Engineer: The target is a peptidyl-tRNA hydrolase from Agaricomycotina fungi, possibly one domain of it. Where does our nanobody sit?

Analyst: On a patch of helices, strands and loops. Every structure, and every gain, loss or tie, is a computed estimate rather than a measurement.

Engineer: Here is the target: MQIVVRRDLLEAEGWGVGPLMAQVAHATAAVLHETKDAADTLAYMDDLKNMRKAVLQTTDEKSLRRLSELLLGASPSVPHHMWIEQPEDVPTCIALAPNRRDNRIKKALDKAGCRLWRG

And the starting nanobody: QVQLQESGGGLEQPGGSLRLSCATSGVISSFYAMGWYRQAPGKQRELVATFDRRGLELYADFVEGRFTISRDNAKNTVYLQMNGLRPEDTAVYYCHAVPRGYGVVAGNNYWGQGTQVTVSS

Numbering runs sequentially along each chain, without an antibody scheme. The first step is p.Ala33Ser/p.Leu56Ile. What happens?

Analyst: The model rates it more likely to bind, making it the running best. Position 33 in CDR1 has no steady contact either way, and 56 in CDR2 still only grazes target Glu61 and Arg65, so contacts don't explain the gain.

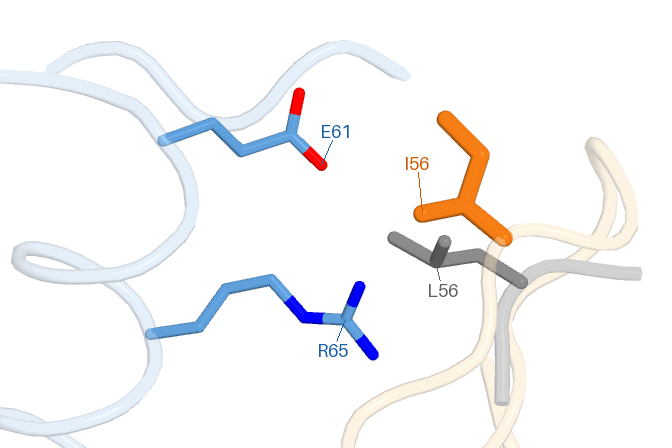
Swap p.Leu56Ile near Glu61 and Arg65, with the old side chain gray, the new orange and target residues blue. The close-ups each come from a single predicted structure, whose polar contacts are dashed; only those that persist from model to model count as bonds in the text.

Engineer: Building on that, p.Tyr32Leu/p.Gly103Val?

Analyst: Less likely to bind, by the model. Leu32 rests on target Ile84 as tyrosine did, but in CDR3, Arg100 loses its salt bridge to target Asp89 and Tyr102 its backbone bond to Ile84. Valine may restrict a loop that glycine leaves free.

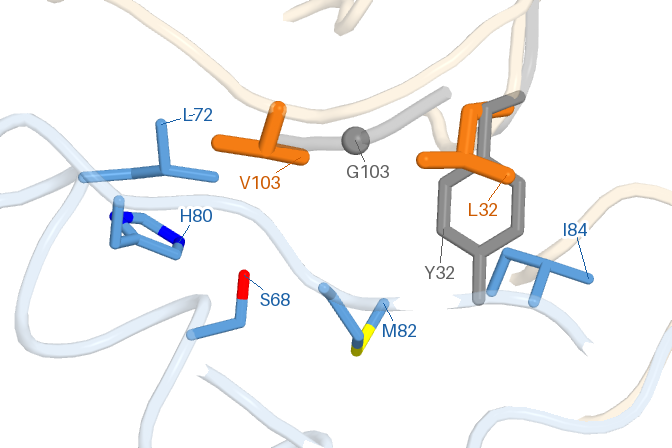
Swaps p.Tyr32Leu/p.Gly103Val near target His80, Met82 and Ile84, with the old binder overlaid on the new pose.

Engineer: What about p.Ile56Glu/p.Asn109Glu?

Analyst: Predicted binding becomes less likely, with no reliable placement. The old residues brushed target Glu61 and Arg65, and Leu72, respectively. Added acids might be unwelcome beside a glutamate and a greasy leucine.

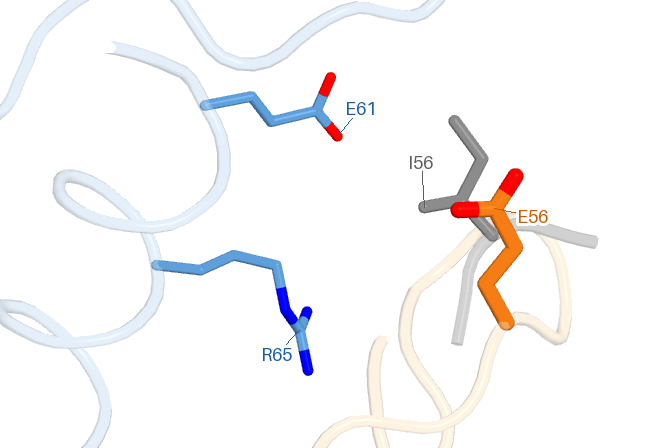
Swap p.Ile56Glu with target Glu61 and Arg65.

Engineer: And p.Phe51Leu/p.Arg53Lys/p.Val104Leu?

Analyst: The model finds binding less likely and the pose uncertain. Phe51 hardly touched the target, but Arg53 paired with its Asp89, and Val104 packed and backbone-bonded with its Met82. Either contact could be sensitive to shape.

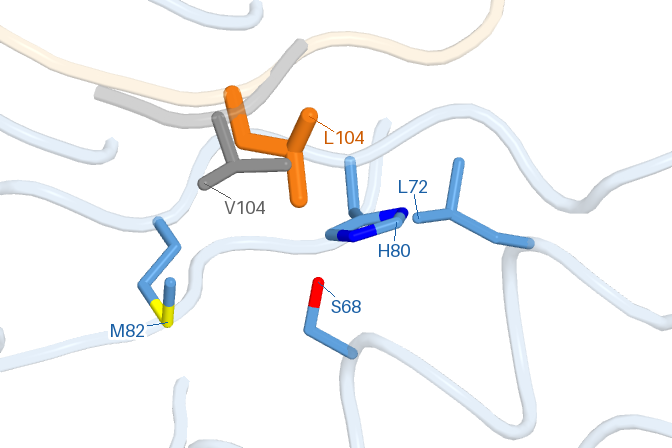
Swap p.Val104Leu with target Ser68, Leu72, His80 and Met82.

Engineer: How does p.Arg54Ala/p.Gly103Ile fare?

Analyst: It is far less likely to bind, by the model, and has no dependable pose. Alanine cannot replace Arg54's salt bridge to target Glu61, and isoleucine may crowd the target strand that Gly103 skimmed.

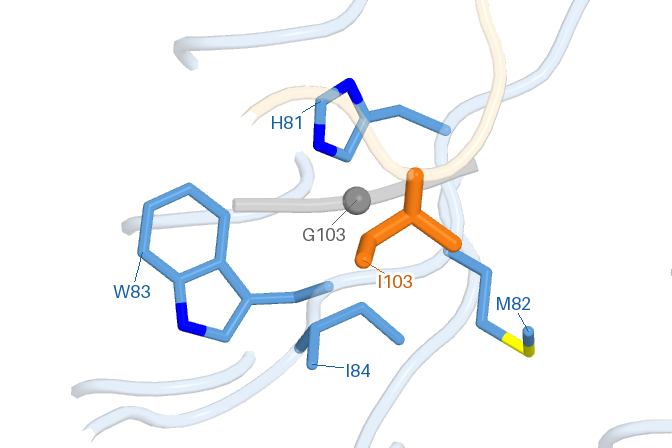
Swap p.Gly103Ile, laid onto the earlier pose, beside target His81 to Ile84.

Engineer: Next, p.Tyr32Leu/p.Met34Val/p.Arg53Tyr?

Analyst: Binding is more likely in the model, and this becomes the running best. Tyr53 trades arginine's salt bridge with target Asp89 for packing on Ile84 and Asp89, plus a hydrogen bond to Asp89's backbone, a plausible use of its ring and hydroxyl. Leu32 stays on Ile84, and position 34 remains out of steady contact. Binder Tyr37 and His96 gain target Leu72, while Tyr102 loses contacts. No swap can take sole credit.

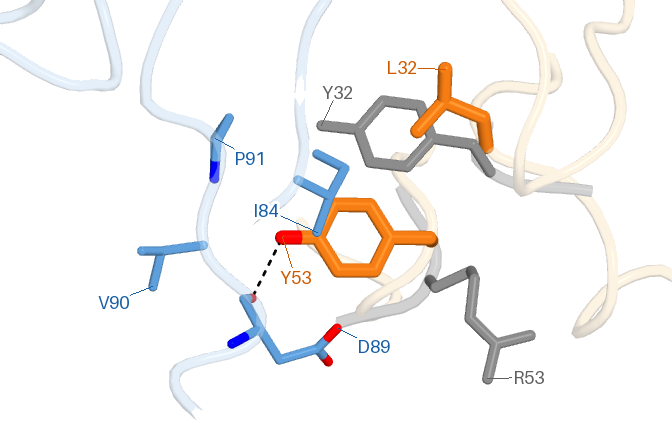
Swaps p.Tyr32Leu/p.Arg53Tyr near target Ile84 and Asp89, with the old binder overlaid on the new pose.

Engineer: From there, p.Arg100Ser/p.Gly103Ile/p.Val104Thr?

Analyst: The modelled chance of binding drops sharply, leaving no trustworthy pose. Arg100 paired with target Asp89, Gly103's backbone bonded to Glu34 and His81, and Val104 lay against Leu72 and His80. The swaps remove a charge and add bulk and polarity, any of which could hurt.

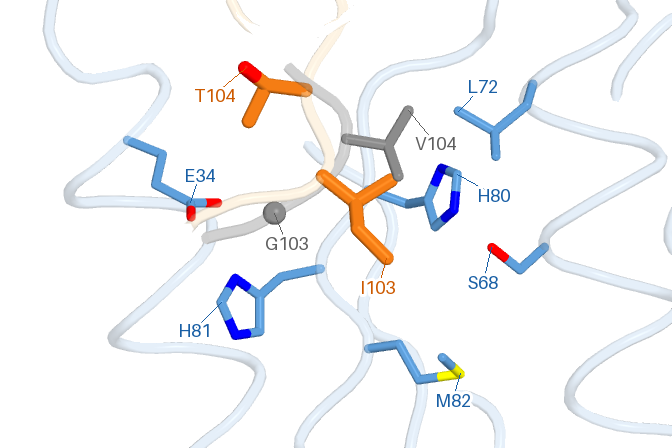
Swaps p.Gly103Ile/p.Val104Thr with target Glu34, Leu72, His80 and His81.

Engineer: What does p.Ile56Gly/p.Val104Thr do?

Analyst: The model makes it much less likely to bind and cannot place it firmly. Glycine may loosen the backbone that bonded to target Arg65, while threonine, though valine's size, brings a hydroxyl toward nonpolar target Leu72.

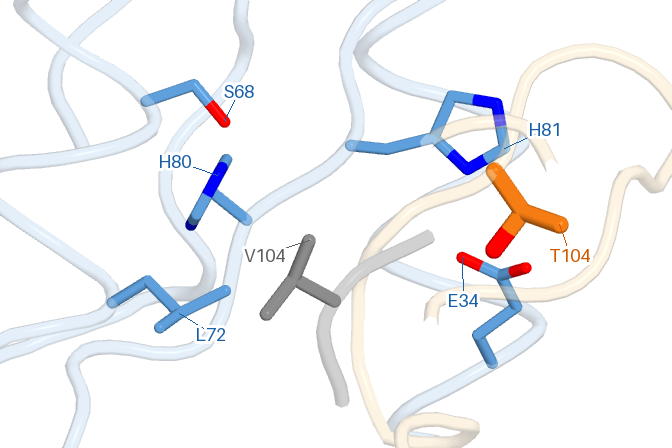
Swap p.Val104Thr, laid onto the earlier pose, near target Leu72 and His80.

Engineer: Consider p.Thr50Ser/p.Tyr53Gly/p.Arg100His.

Analyst: That is less likely to bind, as modelled. None of the new residues holds a steady contact. Tyr53's packing and Arg100's salt bridge both go, probably weakening the hold around target Ile84 and Asp89.

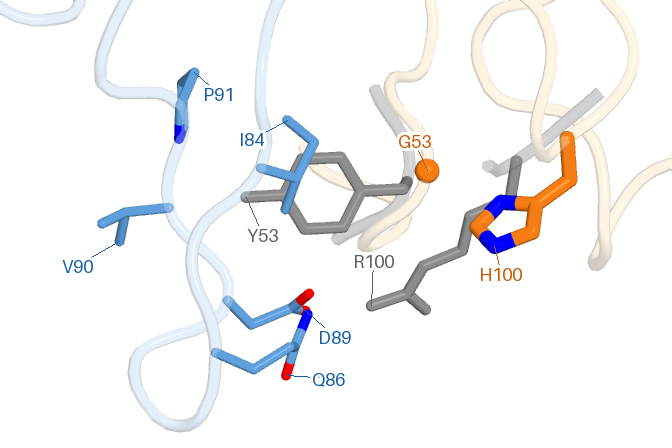
Swaps p.Tyr53Gly/p.Arg100His with target Ile84, Gln86 and Asp89.

Engineer: How about p.Leu58Ile/p.Asn108Val?

Analyst: Predicted binding is far less likely, with the pose unresolved. Leu58 lay against target Arg65, and Asn108 only brushed Glu34. Branching nearer the backbone might spoil the fit at 58, but that is conjecture.

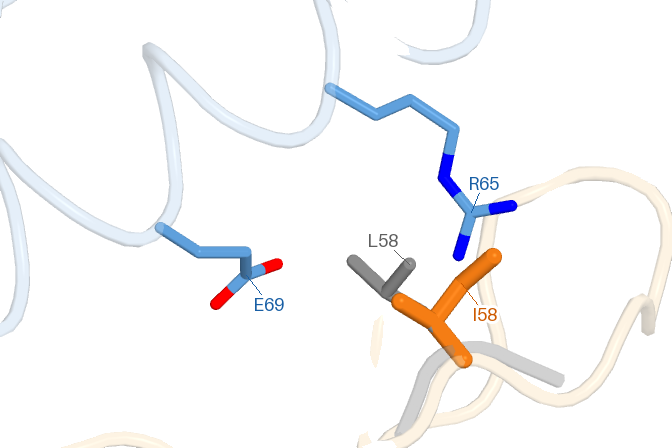
Swap p.Leu58Ile, laid onto the earlier pose, with target Arg65 and Glu69.

Engineer: And p.Thr50Arg/p.Glu57Arg?

Analyst: Much less likely to bind, says the model, which settles on no pose. Both old CDR2 residues grazed target Arg65, so two long cations may crowd and repel it, despite target Glu69 nearby.

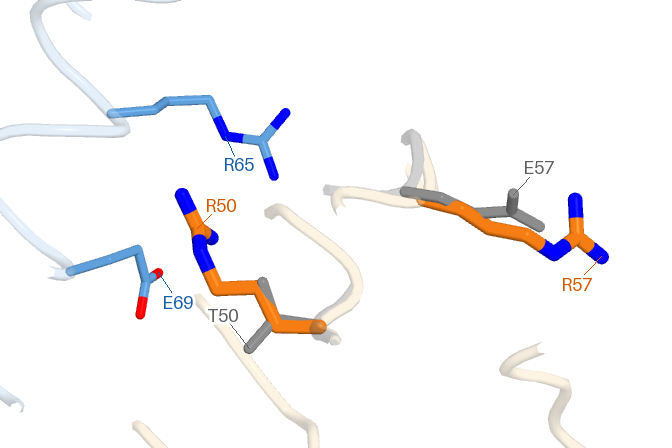
Swaps p.Thr50Arg/p.Glu57Arg, laid onto the earlier pose, with target Arg65 and Glu69.

Engineer: What of p.Thr50Ile/p.Glu57Asp/p.Gly101Asn?

Analyst: The predicted likelihood of binding falls steeply. Ile50 now packs against target Glu69, but positions 57 and 101 lose their faint contacts. Gly103's backbone bonds and Val104's contact with target Leu72 vanish, suggesting CDR3 is displaced.

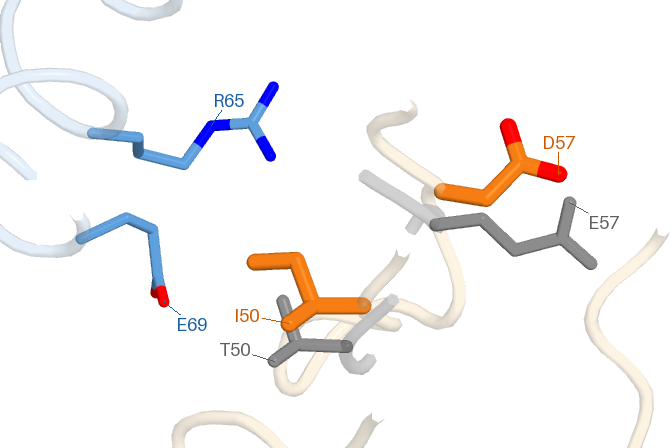
Swaps p.Thr50Ile/p.Glu57Asp with target Arg65 and Glu69.

Engineer: Then p.Thr50Ser/p.Tyr102Gly?

Analyst: By the model it is more likely to bind, so it takes over as the running best. Ser50 hydrogen-bonds to target Glu69, which threonine merely brushed. Position 102 only skims target Glu34 and His81, before and after. The new bond may help, though serine didn't form it in the earlier combination.

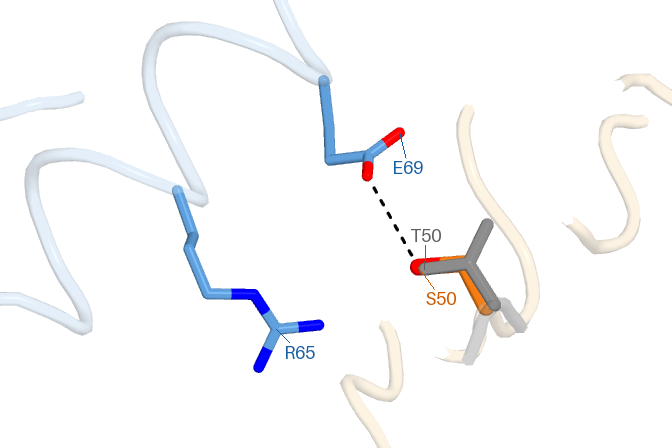
Swap p.Thr50Ser with target Arg65 and Glu69.

Engineer: On that design, p.Arg54Lys/p.Tyr59Ala?

Analyst: Binding becomes far less likely in the model. Lys54 keeps the salt bridge to target Glu61, but position 59 stops grazing target Arg66, binder Asp61 loses its salt bridge to that arginine, and Leu58 leaves target Lys62. Tyr59 may have been supporting this edge.

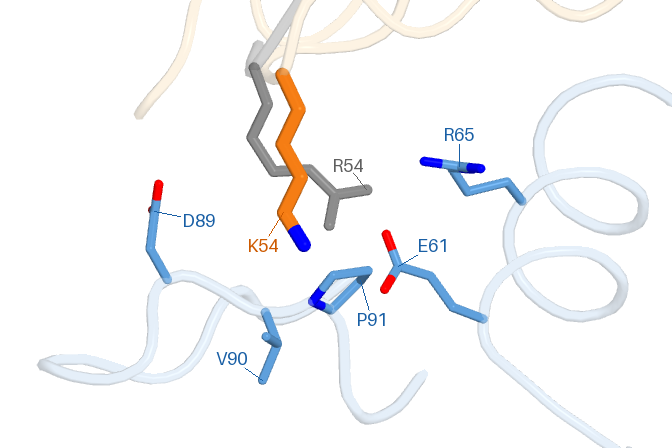
Swap p.Arg54Lys with target Glu61, Arg65 and Asp89.

Engineer: What comes of p.Ser33Asp/p.Phe51Ser?

Analyst: A design much less likely to bind, by prediction. Where serine brushed target Glu69, Asp33 puts a like charge, so repulsion is a reasonable suspect. Position 51 still only grazes target Arg65.

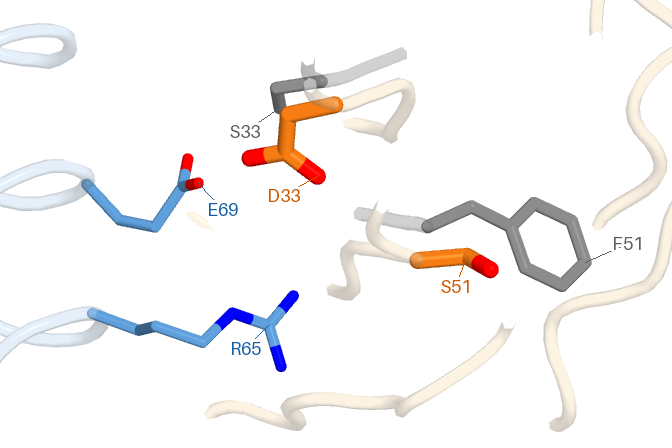
Swaps p.Ser33Asp/p.Phe51Ser with target Arg65 and Glu69.

Engineer: And p.Phe51Asn/p.Asn109Ile?

Analyst: The model judges it more likely to bind, and it is the new running best. Ile109 packs on target Leu72, which asparagine scarcely reached, a sensible nonpolar match. Asn51 stays marginal, while Leu32 gains target Met82 and Val105 gains Pro79. The swaps' shares can't be separated.

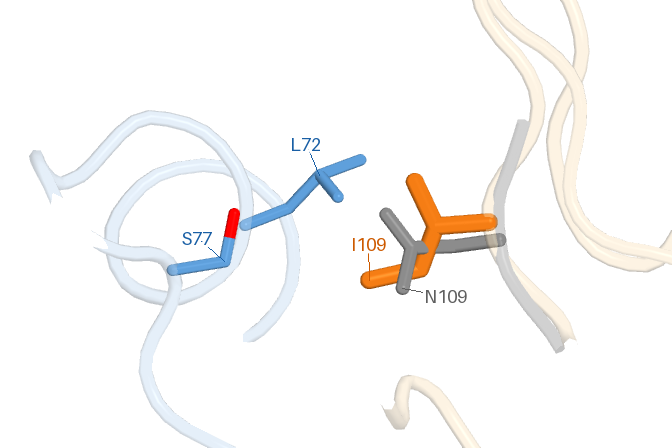
Swap p.Asn109Ile with target Leu72 and Ser77.

Engineer: How does p.Arg100Trp/p.Val104Thr turn out?

Analyst: Far less likely to bind, by the model, with no convincing pose. Tryptophan cannot form Arg100's salt bridge to target Asp89, and threonine again puts polarity where valine met target Leu72 and His80.

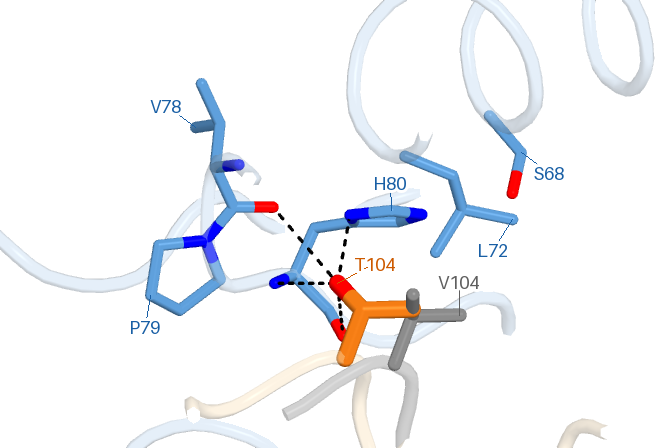
Swap p.Val104Thr with target Leu72, Pro79 and His80.

Engineer: And p.Glu57Asp/p.Leu58Trp?

Analyst: Modelled binding is much less likely, and the placement is uncertain. Glu57 only brushed target Arg65, whereas Leu58 nestled against Lys62 and Arg65, where tryptophan may be too large.

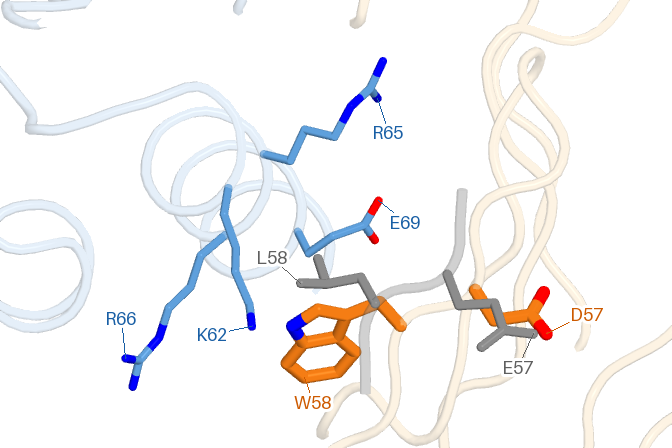
Swaps p.Glu57Asp/p.Leu58Trp with target Lys62, Arg65, Arg66 and Glu69.

Engineer: Which design is best overall?

Analyst: The one carrying p.Tyr32Leu/p.Ala33Ser/p.Met34Val/p.Thr50Ser/p.Phe51Asn/p.Arg53Tyr/p.Leu56Ile/p.Tyr102Gly/p.Asn109Ile. By the model it is far more likely to bind than the start, with a confident interface.

Its sequence is: QVQLQESGGGLEQPGGSLRLSCATSGVISSFLSVGWYRQAPGKQRELVASNDYRGIELYADFVEGRFTISRDNAKNTVYLQMNGLRPEDTAVYYCHAVPRGGGVVAGNIYWGQGTQVTVSS

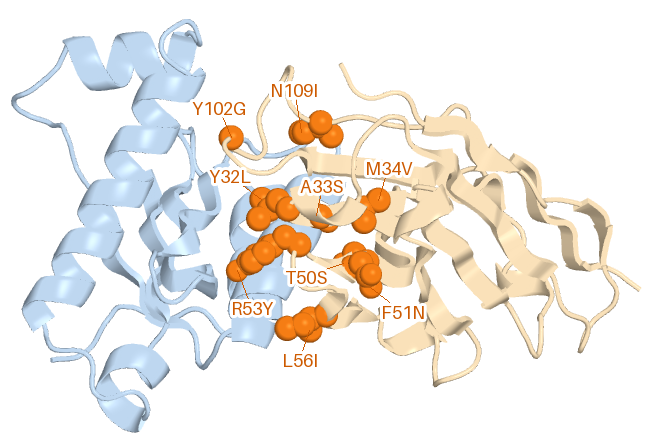
The final complex, with the target pale blue, the binder pale orange and changed side chains as orange spheres.

Engineer: So what does this target want?

Analyst: The predictions favor covering its Leu72 with nonpolar and aromatic side chains: binder Val104, Ile109, Tyr37, His96 and Trp111. Its Glu69 takes hydrogen bonds from the hydroxyls of Ser33, Tyr37 and Ser50, and its Ile84 suits Leu32 and Tyr53. Binder Arg54, Asp52 and Arg100 pair with target Glu61, Arg65 and Asp89 respectively, while Leu58 fits against Lys62 and Arg65. The backbone of Gly103 and Val104 bonds to target His81 and His80.

They disfavor a side chain at binder 103, threonine at 104, losing Arg100, reshaping Leu58, and placing like charges beside target Glu69 or Arg65. Since every step combines swaps, each of these is an inference.